Shaping a minibinder for a head-tail adaptor protein

A methionine on a strand near the start of the target, a head-tail adaptor protein, offers a flexible, oily side chain for a partner to pack around. The partner here is a helical minibinder of 65 residues. All structures and binding effects below come from a prediction model, so they are presumably fair guesses but are not measurements.

Target sequence: MKRMTSVKFPSAVSVERDAAGFSTSEVIAWGDSYPATVRDTTNRETVAAHQTGYDIDKIFVVRCYGGQNILKDDADECVYDVHRTYAASGTREIILECSRREPGCGYPGR

Starting binder: SRLYRIKNRIYEKFPDLTEDQLMDYLMPAFERVRRLKKERPMTEEEQAEDIYRFIDEQIKKAQNQ

Here is the predicted structure of the unmutated complex.
Amino acid sequence: MKRMTSVKFPSAVSVERDAAGFSTSEVIAWGDSYPATVRDTTNRETVAAHQTGYDIDKIFVVRCYGGQNILKDDADECVYDVHRTYAASGTREIILECSRREPGCGYPGR
Amino acid sequence: SRLYRIKNRIYEKFPDLTEDQLMDYLMPAFERVRRLKKERPMTEEEQAEDIYRFIDEQIKKAQNQ
Repeated sequence: MKRMTSVKFPSAVSVERDAAGFSTSEVIAWGDSYPATVRDTTNRETVAAHQTGYDIDKIFVVRCYGGQNILKDDADECVYDVHRTYAASGTREIILECSRREPGCGYPGR
Repeated sequence: SRLYRIKNRIYEKFPDLTEDQLMDYLMPAFERVRRLKKERPMTEEEQAEDIYRFIDEQIKKAQNQ
């Protein structure tokens, strides 16, 4: 299903560390929202993703992209990993194949 | 969501827009809100209203050509 949303990319990412220097958490400061479209995968995209070892939960289509590897969808407040990107032929659009970072996000116990 | 409500308001007034045309209007509208937020805080509702009003103005200008 195709629908409009808005997405945020990181403006800053920091890593909290314990006294021994080991990473304890990742802290993301989110940037401003940008308009985007969410669409269903094609059969070809689904097959290609499985062949490379990942599932696609959402495809985001954007007109502005700086190469970030994570984003947040304002519609569900979930964070997505960006696995593959490519420019749509003959358009100003960039296609982001994403999986949900937290598999249970969007399922608040209902 | 908020964007879905903005989309619905726009299409109620301008039902002939394509989704590509709407995206063309949304890009500068979101950019405008990003600039305004640098000068003062804005609630989510204020941001949505500014986006709608800006898009409404831009569509009306284009249709008066």

That methionine is target Met4, surrounded by binder Leu3 from the first helix and Leu22, Met23 and Leu26 from the second. The second helix also covers target Pro35 and forms salt bridges to target Arg63 and Asp32. Each variant below makes substitutions in the running best binder, initially the starting design, and is compared with it.

Problem 1. Binder Leu3 rests against target Met4 and Thr5. On the second helix, Glu19 grazes target Lys2 and Met4, and Asp20 grazes target Arg63. For predicted binding, is the Leu3Thr/Glu19Asp/Asp20Asn variant an upgrade or a downgrade?

Solution. Neither; it is a sideways move, and the starting design stays. Binder Thr3 keeps the leucine's contacts and adds a hydrogen bond to target Ser6, while binder Lys7 settles against target Met4. Positions 19 and 20 remain peripheral. The new bond may only repay the cost of taking a hydroxyl out of water.

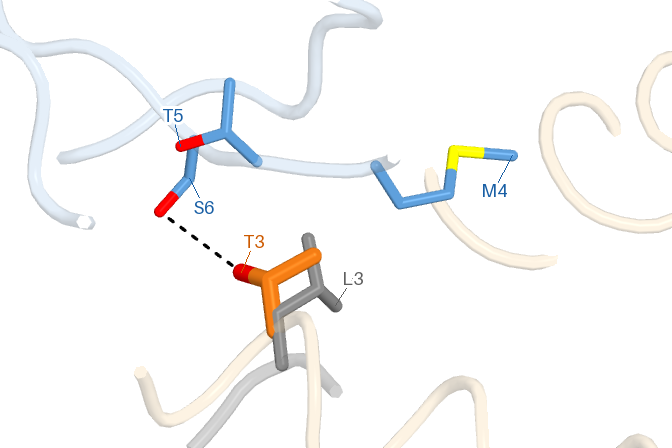
Leu3Thr beside target Met4, Thr5 and Ser6, with the old side chain gray, the new one orange and target residues blue. Each close-up shows one of several predicted models, with close polar atoms joined by dashes; the description keeps to bonds found in a majority of the models.

Problem 2. Binder Glu19 brushes target Lys2 and Met4, while Leu26 lies against target Met4 and Pro35. What does Glu19Tyr/Leu26Lys do to the predicted strength of the complex?

Solution. It weakens it. No reliable pose emerges, so the new contacts are unknown. A charged lysine probably suits the nonpolar patch poorly, though the tyrosine may share the blame.

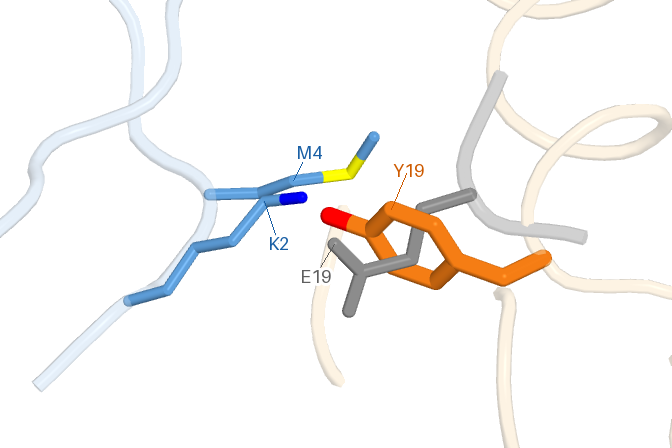
Glu19Tyr, laid onto the earlier pose, with target Lys2 and Met4.

Problem 3. On the second helix, binder Asp24 forms a salt bridge with target Arg63, and Phe30 covers target Ser6, Ser33 and Pro35. Does Asp24Tyr/Phe30Met confer improved recognition of the target?

Solution. No, predicted recognition worsens, and the binder's placement is uncertain. The variant gives up both a charge pair and a flat ring against proline, and either loss could matter.

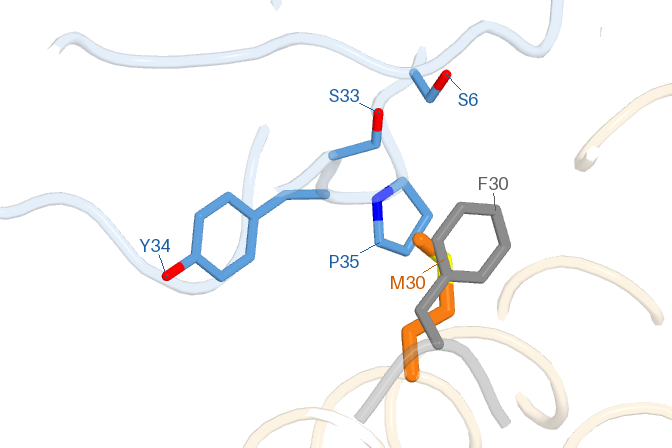
Phe30Met with target Ser6, Ser33, Tyr34 and Pro35.

Problem 4. Binder Leu26 and Phe30, a helical turn apart, both touch target Pro35. Is the Leu26Phe/Phe30Leu variant an upgrade or a downgrade for binding?

Solution. A predicted downgrade, with no dependable pose. The swap leaves the composition unchanged, which suggests that the shape at each position matters beyond overall oiliness.

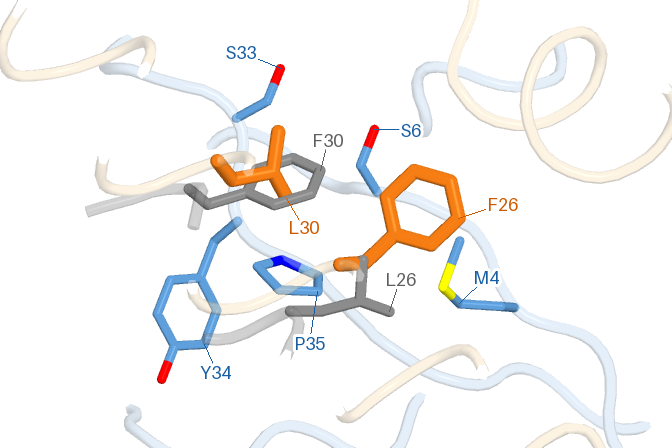
Leu26Phe/Phe30Leu with target Met4, Ser6, Ser33, Tyr34 and Pro35.

Problem 5. Binder Leu3 contacts target Met4 and Thr5, and Asp20 only just reaches target Arg63. What does Leu3Met/Asp20Ser do to the modelled strength of the complex?

Solution. It strengthens it, and this variant becomes the running best. Binder Met3 keeps the old contacts and extends to target Ser6 and Pro35, while Ser20 still only skims target Arg63. Binder Lys7 meets target Met4, as it did without net benefit in the first variant. Methionine's longer reach may help, but its effect cannot be separated from the serine's.

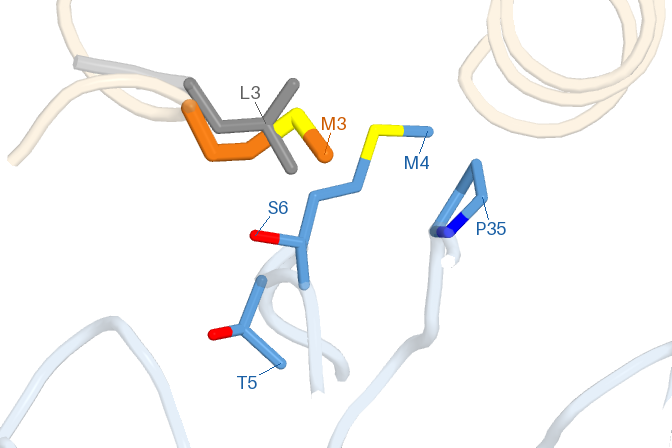
Leu3Met with target Met4, Thr5, Ser6 and Pro35.

Problem 6. Binder Asp24 pairs with target Arg63. Farther along the helix, Arg34 lies against target Asp32 and Tyr34 and hydrogen-bonds to the backbone of target Ser33. Does Asp24Tyr/Arg34Lys improve recognition?

Solution. No, predicted recognition worsens greatly, and no pose can be trusted. Lysine keeps the charge but lacks arginine's broad, flat hydrogen-bonding group, a loss that may compound the removal of the Asp24 salt bridge.

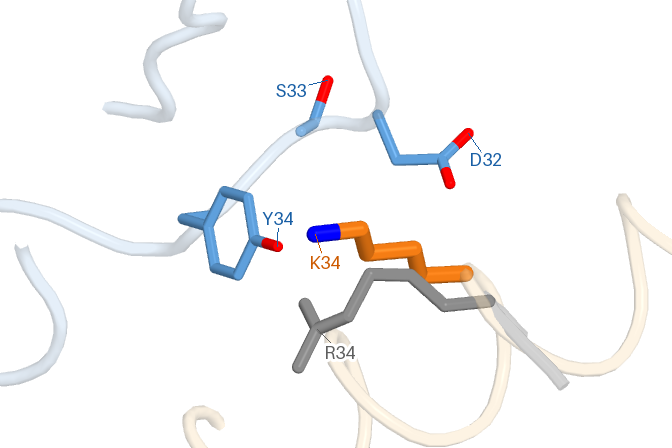
Arg34Lys, laid onto the earlier pose, with target Asp32, Ser33 and Tyr34.

Problem 7. Neither binder Tyr4, on the first helix, nor Ile59, on the third, touches the target consistently. For predicted binding, is Tyr4Glu/Ile59Val an upgrade or a downgrade?

Solution. An upgrade, and both substitutions are carried forward. Binder Glu4 lies against target Arg3 and Met4 and hydrogen-bonds to the latter's backbone, while Val59 makes no lasting contact. Binder Ser20 gains a backbone hydrogen bond to target Arg63, and binder Met3 lets go of target Pro35. The new hold on the target strand is a plausible cause, although the valine may contribute indirectly.

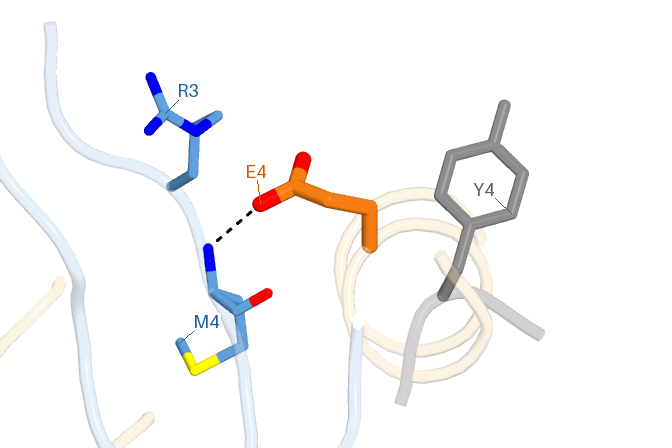
Tyr4Glu with target Arg3 and Met4.

Problem 8. Binder Leu26 sits against target Met4 and Pro35, whereas Asp50, on the third helix, has no regular partner on the target. What does Leu26Met/Asp50Glu do to the computed strength of the complex?

Solution. It strengthens it, giving a new running best. Binder Met26 touches the same target residues, and Glu50 stays out of steady contact. Binder Ser1 now hydrogen-bonds to the backbone of target Met4 and leans on target Ala75. Uncharged and pliable, methionine may fit where lysine or a rigid ring does not, though none was tried alone.

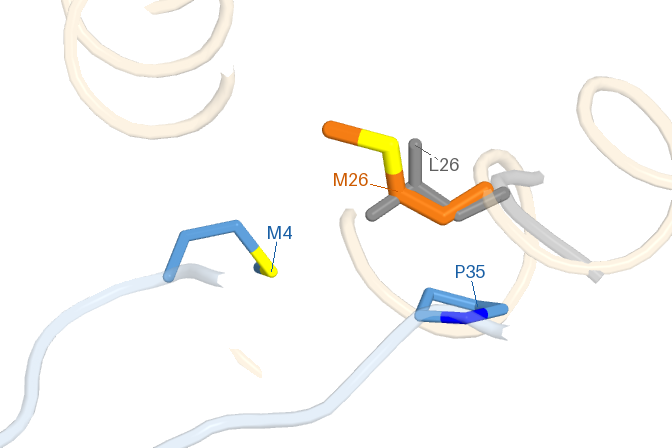
Leu26Met with target Met4 and Pro35.

Problem 9. Binder Lys7 rests on target Met4, and Phe30 now spans target Ser6, Ser33, Tyr34 and Pro35. Does Lys7Glu/Phe30Asp confer improved recognition?

Solution. No, predicted recognition is far worse, with no convincing pose. A small, charged aspartate is probably a poor replacement for the ring's broad surface, and the charge reversal at position 7 may add to the damage.

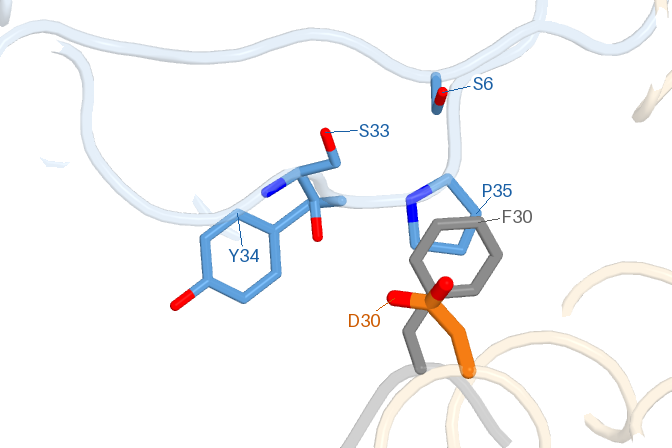
Phe30Asp with target Ser6, Ser33, Tyr34 and Pro35.

Problem 10. Binder Ser1 bonds to the backbone of target Met4 and touches target Ala75, while Met26 contacts target Met4 and Pro35. Is Ser1Leu/Met26Trp an upgrade or a downgrade for binding?

Solution. A large predicted downgrade that leaves the pose unresolved. Leucine has no hydroxyl to offer, and tryptophan may be too bulky for position 26, in keeping with the earlier variant carrying phenylalanine there.

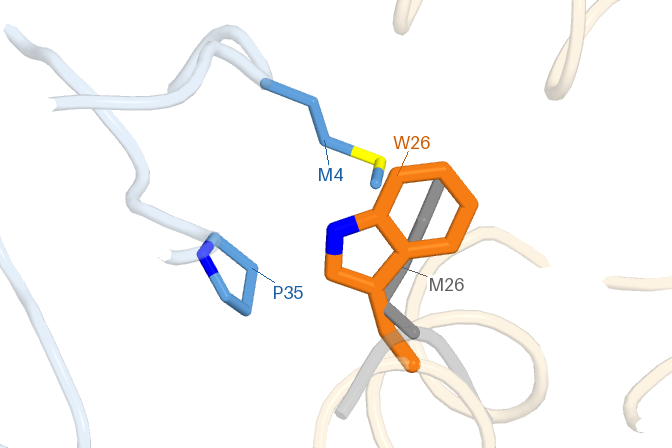
Met26Trp with target Met4 and Pro35.

Problem 11. Binder Lys7 touches target Met4, and Arg34 engages target Asp32, Ser33 and Tyr34. What does Lys7Glu/Arg34Tyr do to the predicted strength of the complex?

Solution. It weakens it severely, and the pose shifts. The new tyrosine meets target Tyr34 and Cys64 but lacks the bond to target Ser33. Binder Glu7 finds no stable contact, and binder Ser1 and Glu4 lose their hydrogen bonds to target Met4. One or both of the replaced residues probably help hold the binder in register.

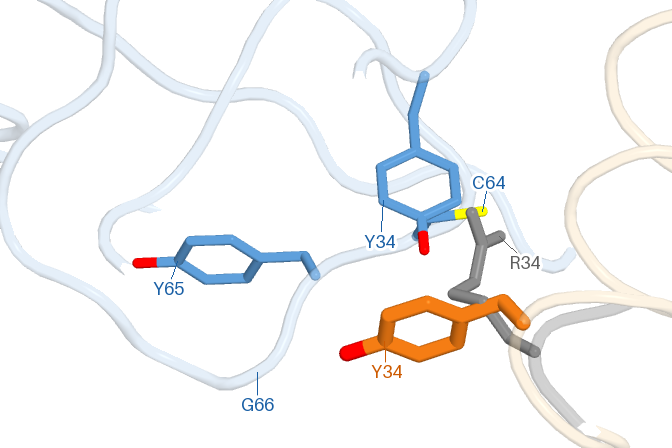
Arg34Tyr, with the old binder laid onto the new pose, beside target Tyr34, Cys64, Tyr65 and Gly66.

Problem 12. Binder Lys7 contacts target Met4, while Phe30 and Arg34 together cover target Ser6 and Asp32 through Pro35. Does Lys7Met/Phe30Gly/Arg34Leu improve recognition?

Solution. No, predicted recognition falls sharply, and the binder cannot be placed reliably. Glycine removes the ring and tends to loosen helices, and leucine cannot make arginine's side-chain hydrogen bonds. Both are likely costs, while the role of binder Met7 is unclear.

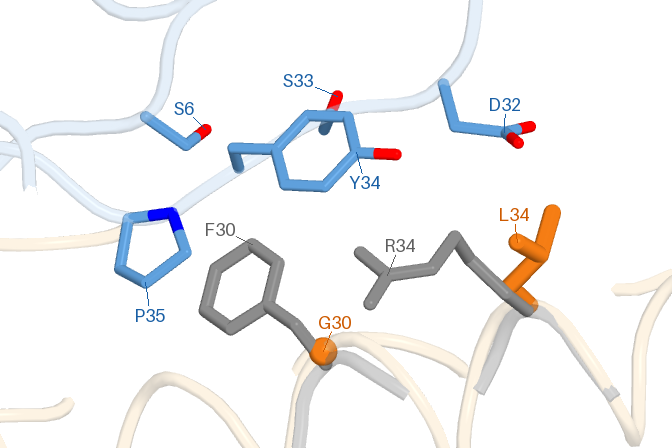
Phe30Gly/Arg34Leu, laid onto the earlier pose, with target Ser6, Asp32, Ser33, Tyr34 and Pro35.

Problem 13. Binder Ile6, Pro28 and Ile55, one on each helix, make no sustained contact with the target. For predicted binding, is Ile6Val/Pro28Ala/Ile55Val an upgrade or a downgrade?

Solution. An upgrade, and all three join the running best. None of the new side chains steadily touches the target, so their contacts do not explain the gain. Binder Glu4 trades its packing against target Met4 for a hydrogen bond between their backbones. Removing a proline might steady the second helix, but that is conjecture.

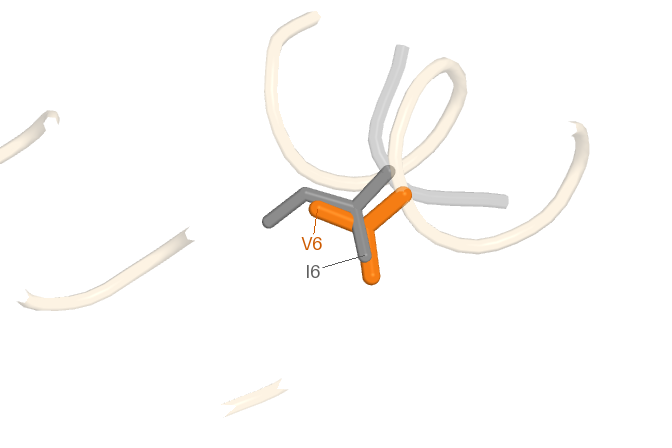
Ile6Val, with no target residue near enough to be drawn.

Problem 14. Binder Ser1 engages target Met4 and Ala75, Glu19 now forms a salt bridge with target Lys2, and Arg34 holds target Asp32 through Tyr34. What does Ser1Asp/Glu19Ile/Arg34Pro do to the modelled strength of the complex?

Solution. It weakens it greatly. Binder Asp1 merely brushes target Met4, Thr5 and Ala75, Ile19 exchanges the salt bridge for contact with target Thr37, and Pro34 has no steady partner. Polar links vanish at all three positions, which probably explains the loss, and proline may also distort the helix.

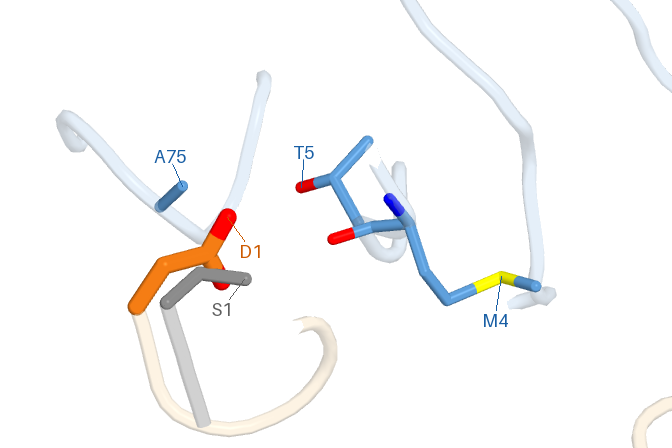
Ser1Asp with target Met4, Thr5 and Ala75.

Problem 15. Binder Ser1 and Lys7 both contact target Met4, and Met23 nestles among target Met4, Pro35, Ala36 and Arg63. Does Ser1Asp/Lys7Glu/Met23Pro confer improved recognition?

Solution. No, predicted recognition is much poorer, with no credible pose. Proline removes a central side chain and may kink the helix. The other two substitutions also appear in earlier poor variants, so it cannot take sole blame.

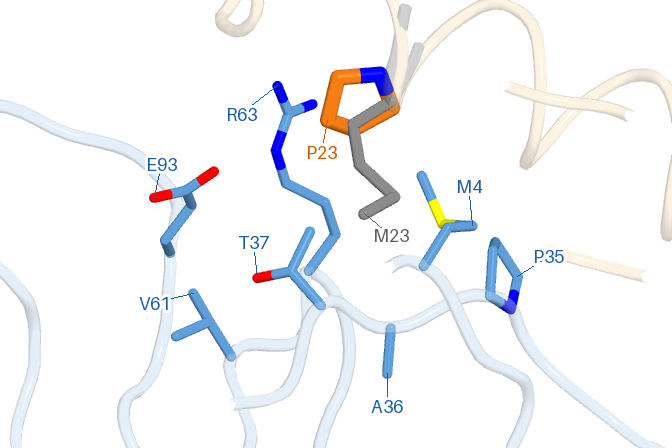
Met23Pro, laid onto the earlier pose, with target residues including Met4, Pro35, Ala36 and Arg63.

Problem 16. Binder Leu22 presses on target Met4, and Phe30 covers target Ser6 and Ser33 through Pro35. Is Leu22Ala/Phe30Met an upgrade or a downgrade for binding?

Solution. A steep predicted downgrade, and the new contacts cannot be read with confidence. Alanine likely leaves target Met4 less covered, and methionine may not reproduce the ring's flat face.

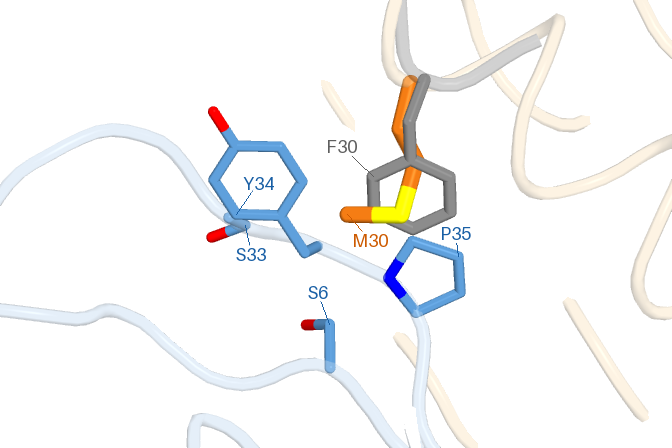
Phe30Met with target Ser6, Ser33, Tyr34 and Pro35.

The overall best is the variant from Problem 13, which is predicted to bind far better than the starting design and has a confidently modelled interface. It carries Leu3Met/Tyr4Glu/Ile6Val/Asp20Ser/Leu26Met/Pro28Ala/Asp50Glu/Ile55Val/Ile59Val.

Final binder: SRMERVKNRIYEKFPDLTESQLMDYMMAAFERVRRLKKERPMTEEEQAEEIYRFVDEQVKKAQNQ

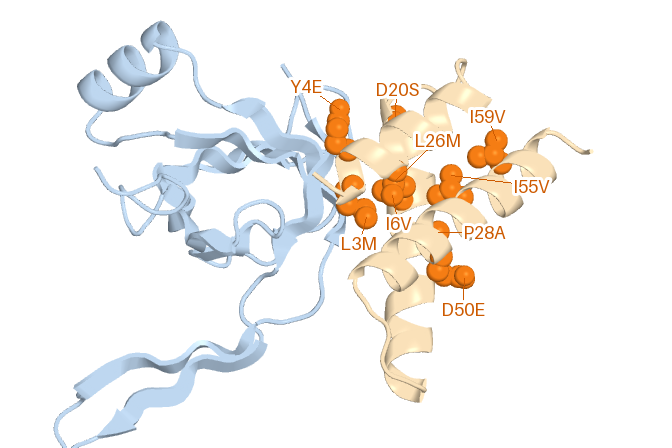
The whole final complex, with the target pale blue, the binder pale orange and side chains that differ from the start as orange spheres.

The predictions favor a fitted nonpolar cover over target Met4 and Pro35: flexible methionines at binder positions 3, 23, 26 and 27, leucine at 22 and phenylalanine at 30, with Lys7 alongside. Around it they favor polar links, many to the target's backbone. Binder Ser1 and Glu4 bond to target Met4, and Arg34 to target Ser33. Binder Ser20 bonds to target Arg63, Asp24 pairs with target Arg63 and Arg92, and Glu19 pairs with target Lys2.

Every variant replacing binder Phe30 or Arg34 fares worse. The predictions also discourage lysine or a bulky ring at 26, tyrosine at 24, glutamate at 7, trimming Leu22, replacing Ser1 and putting proline into the second helix. Since no substitution was tried alone, the best-supported advice is the pattern that recurs most: keep the aromatic ring at 30 and the arginine at 34.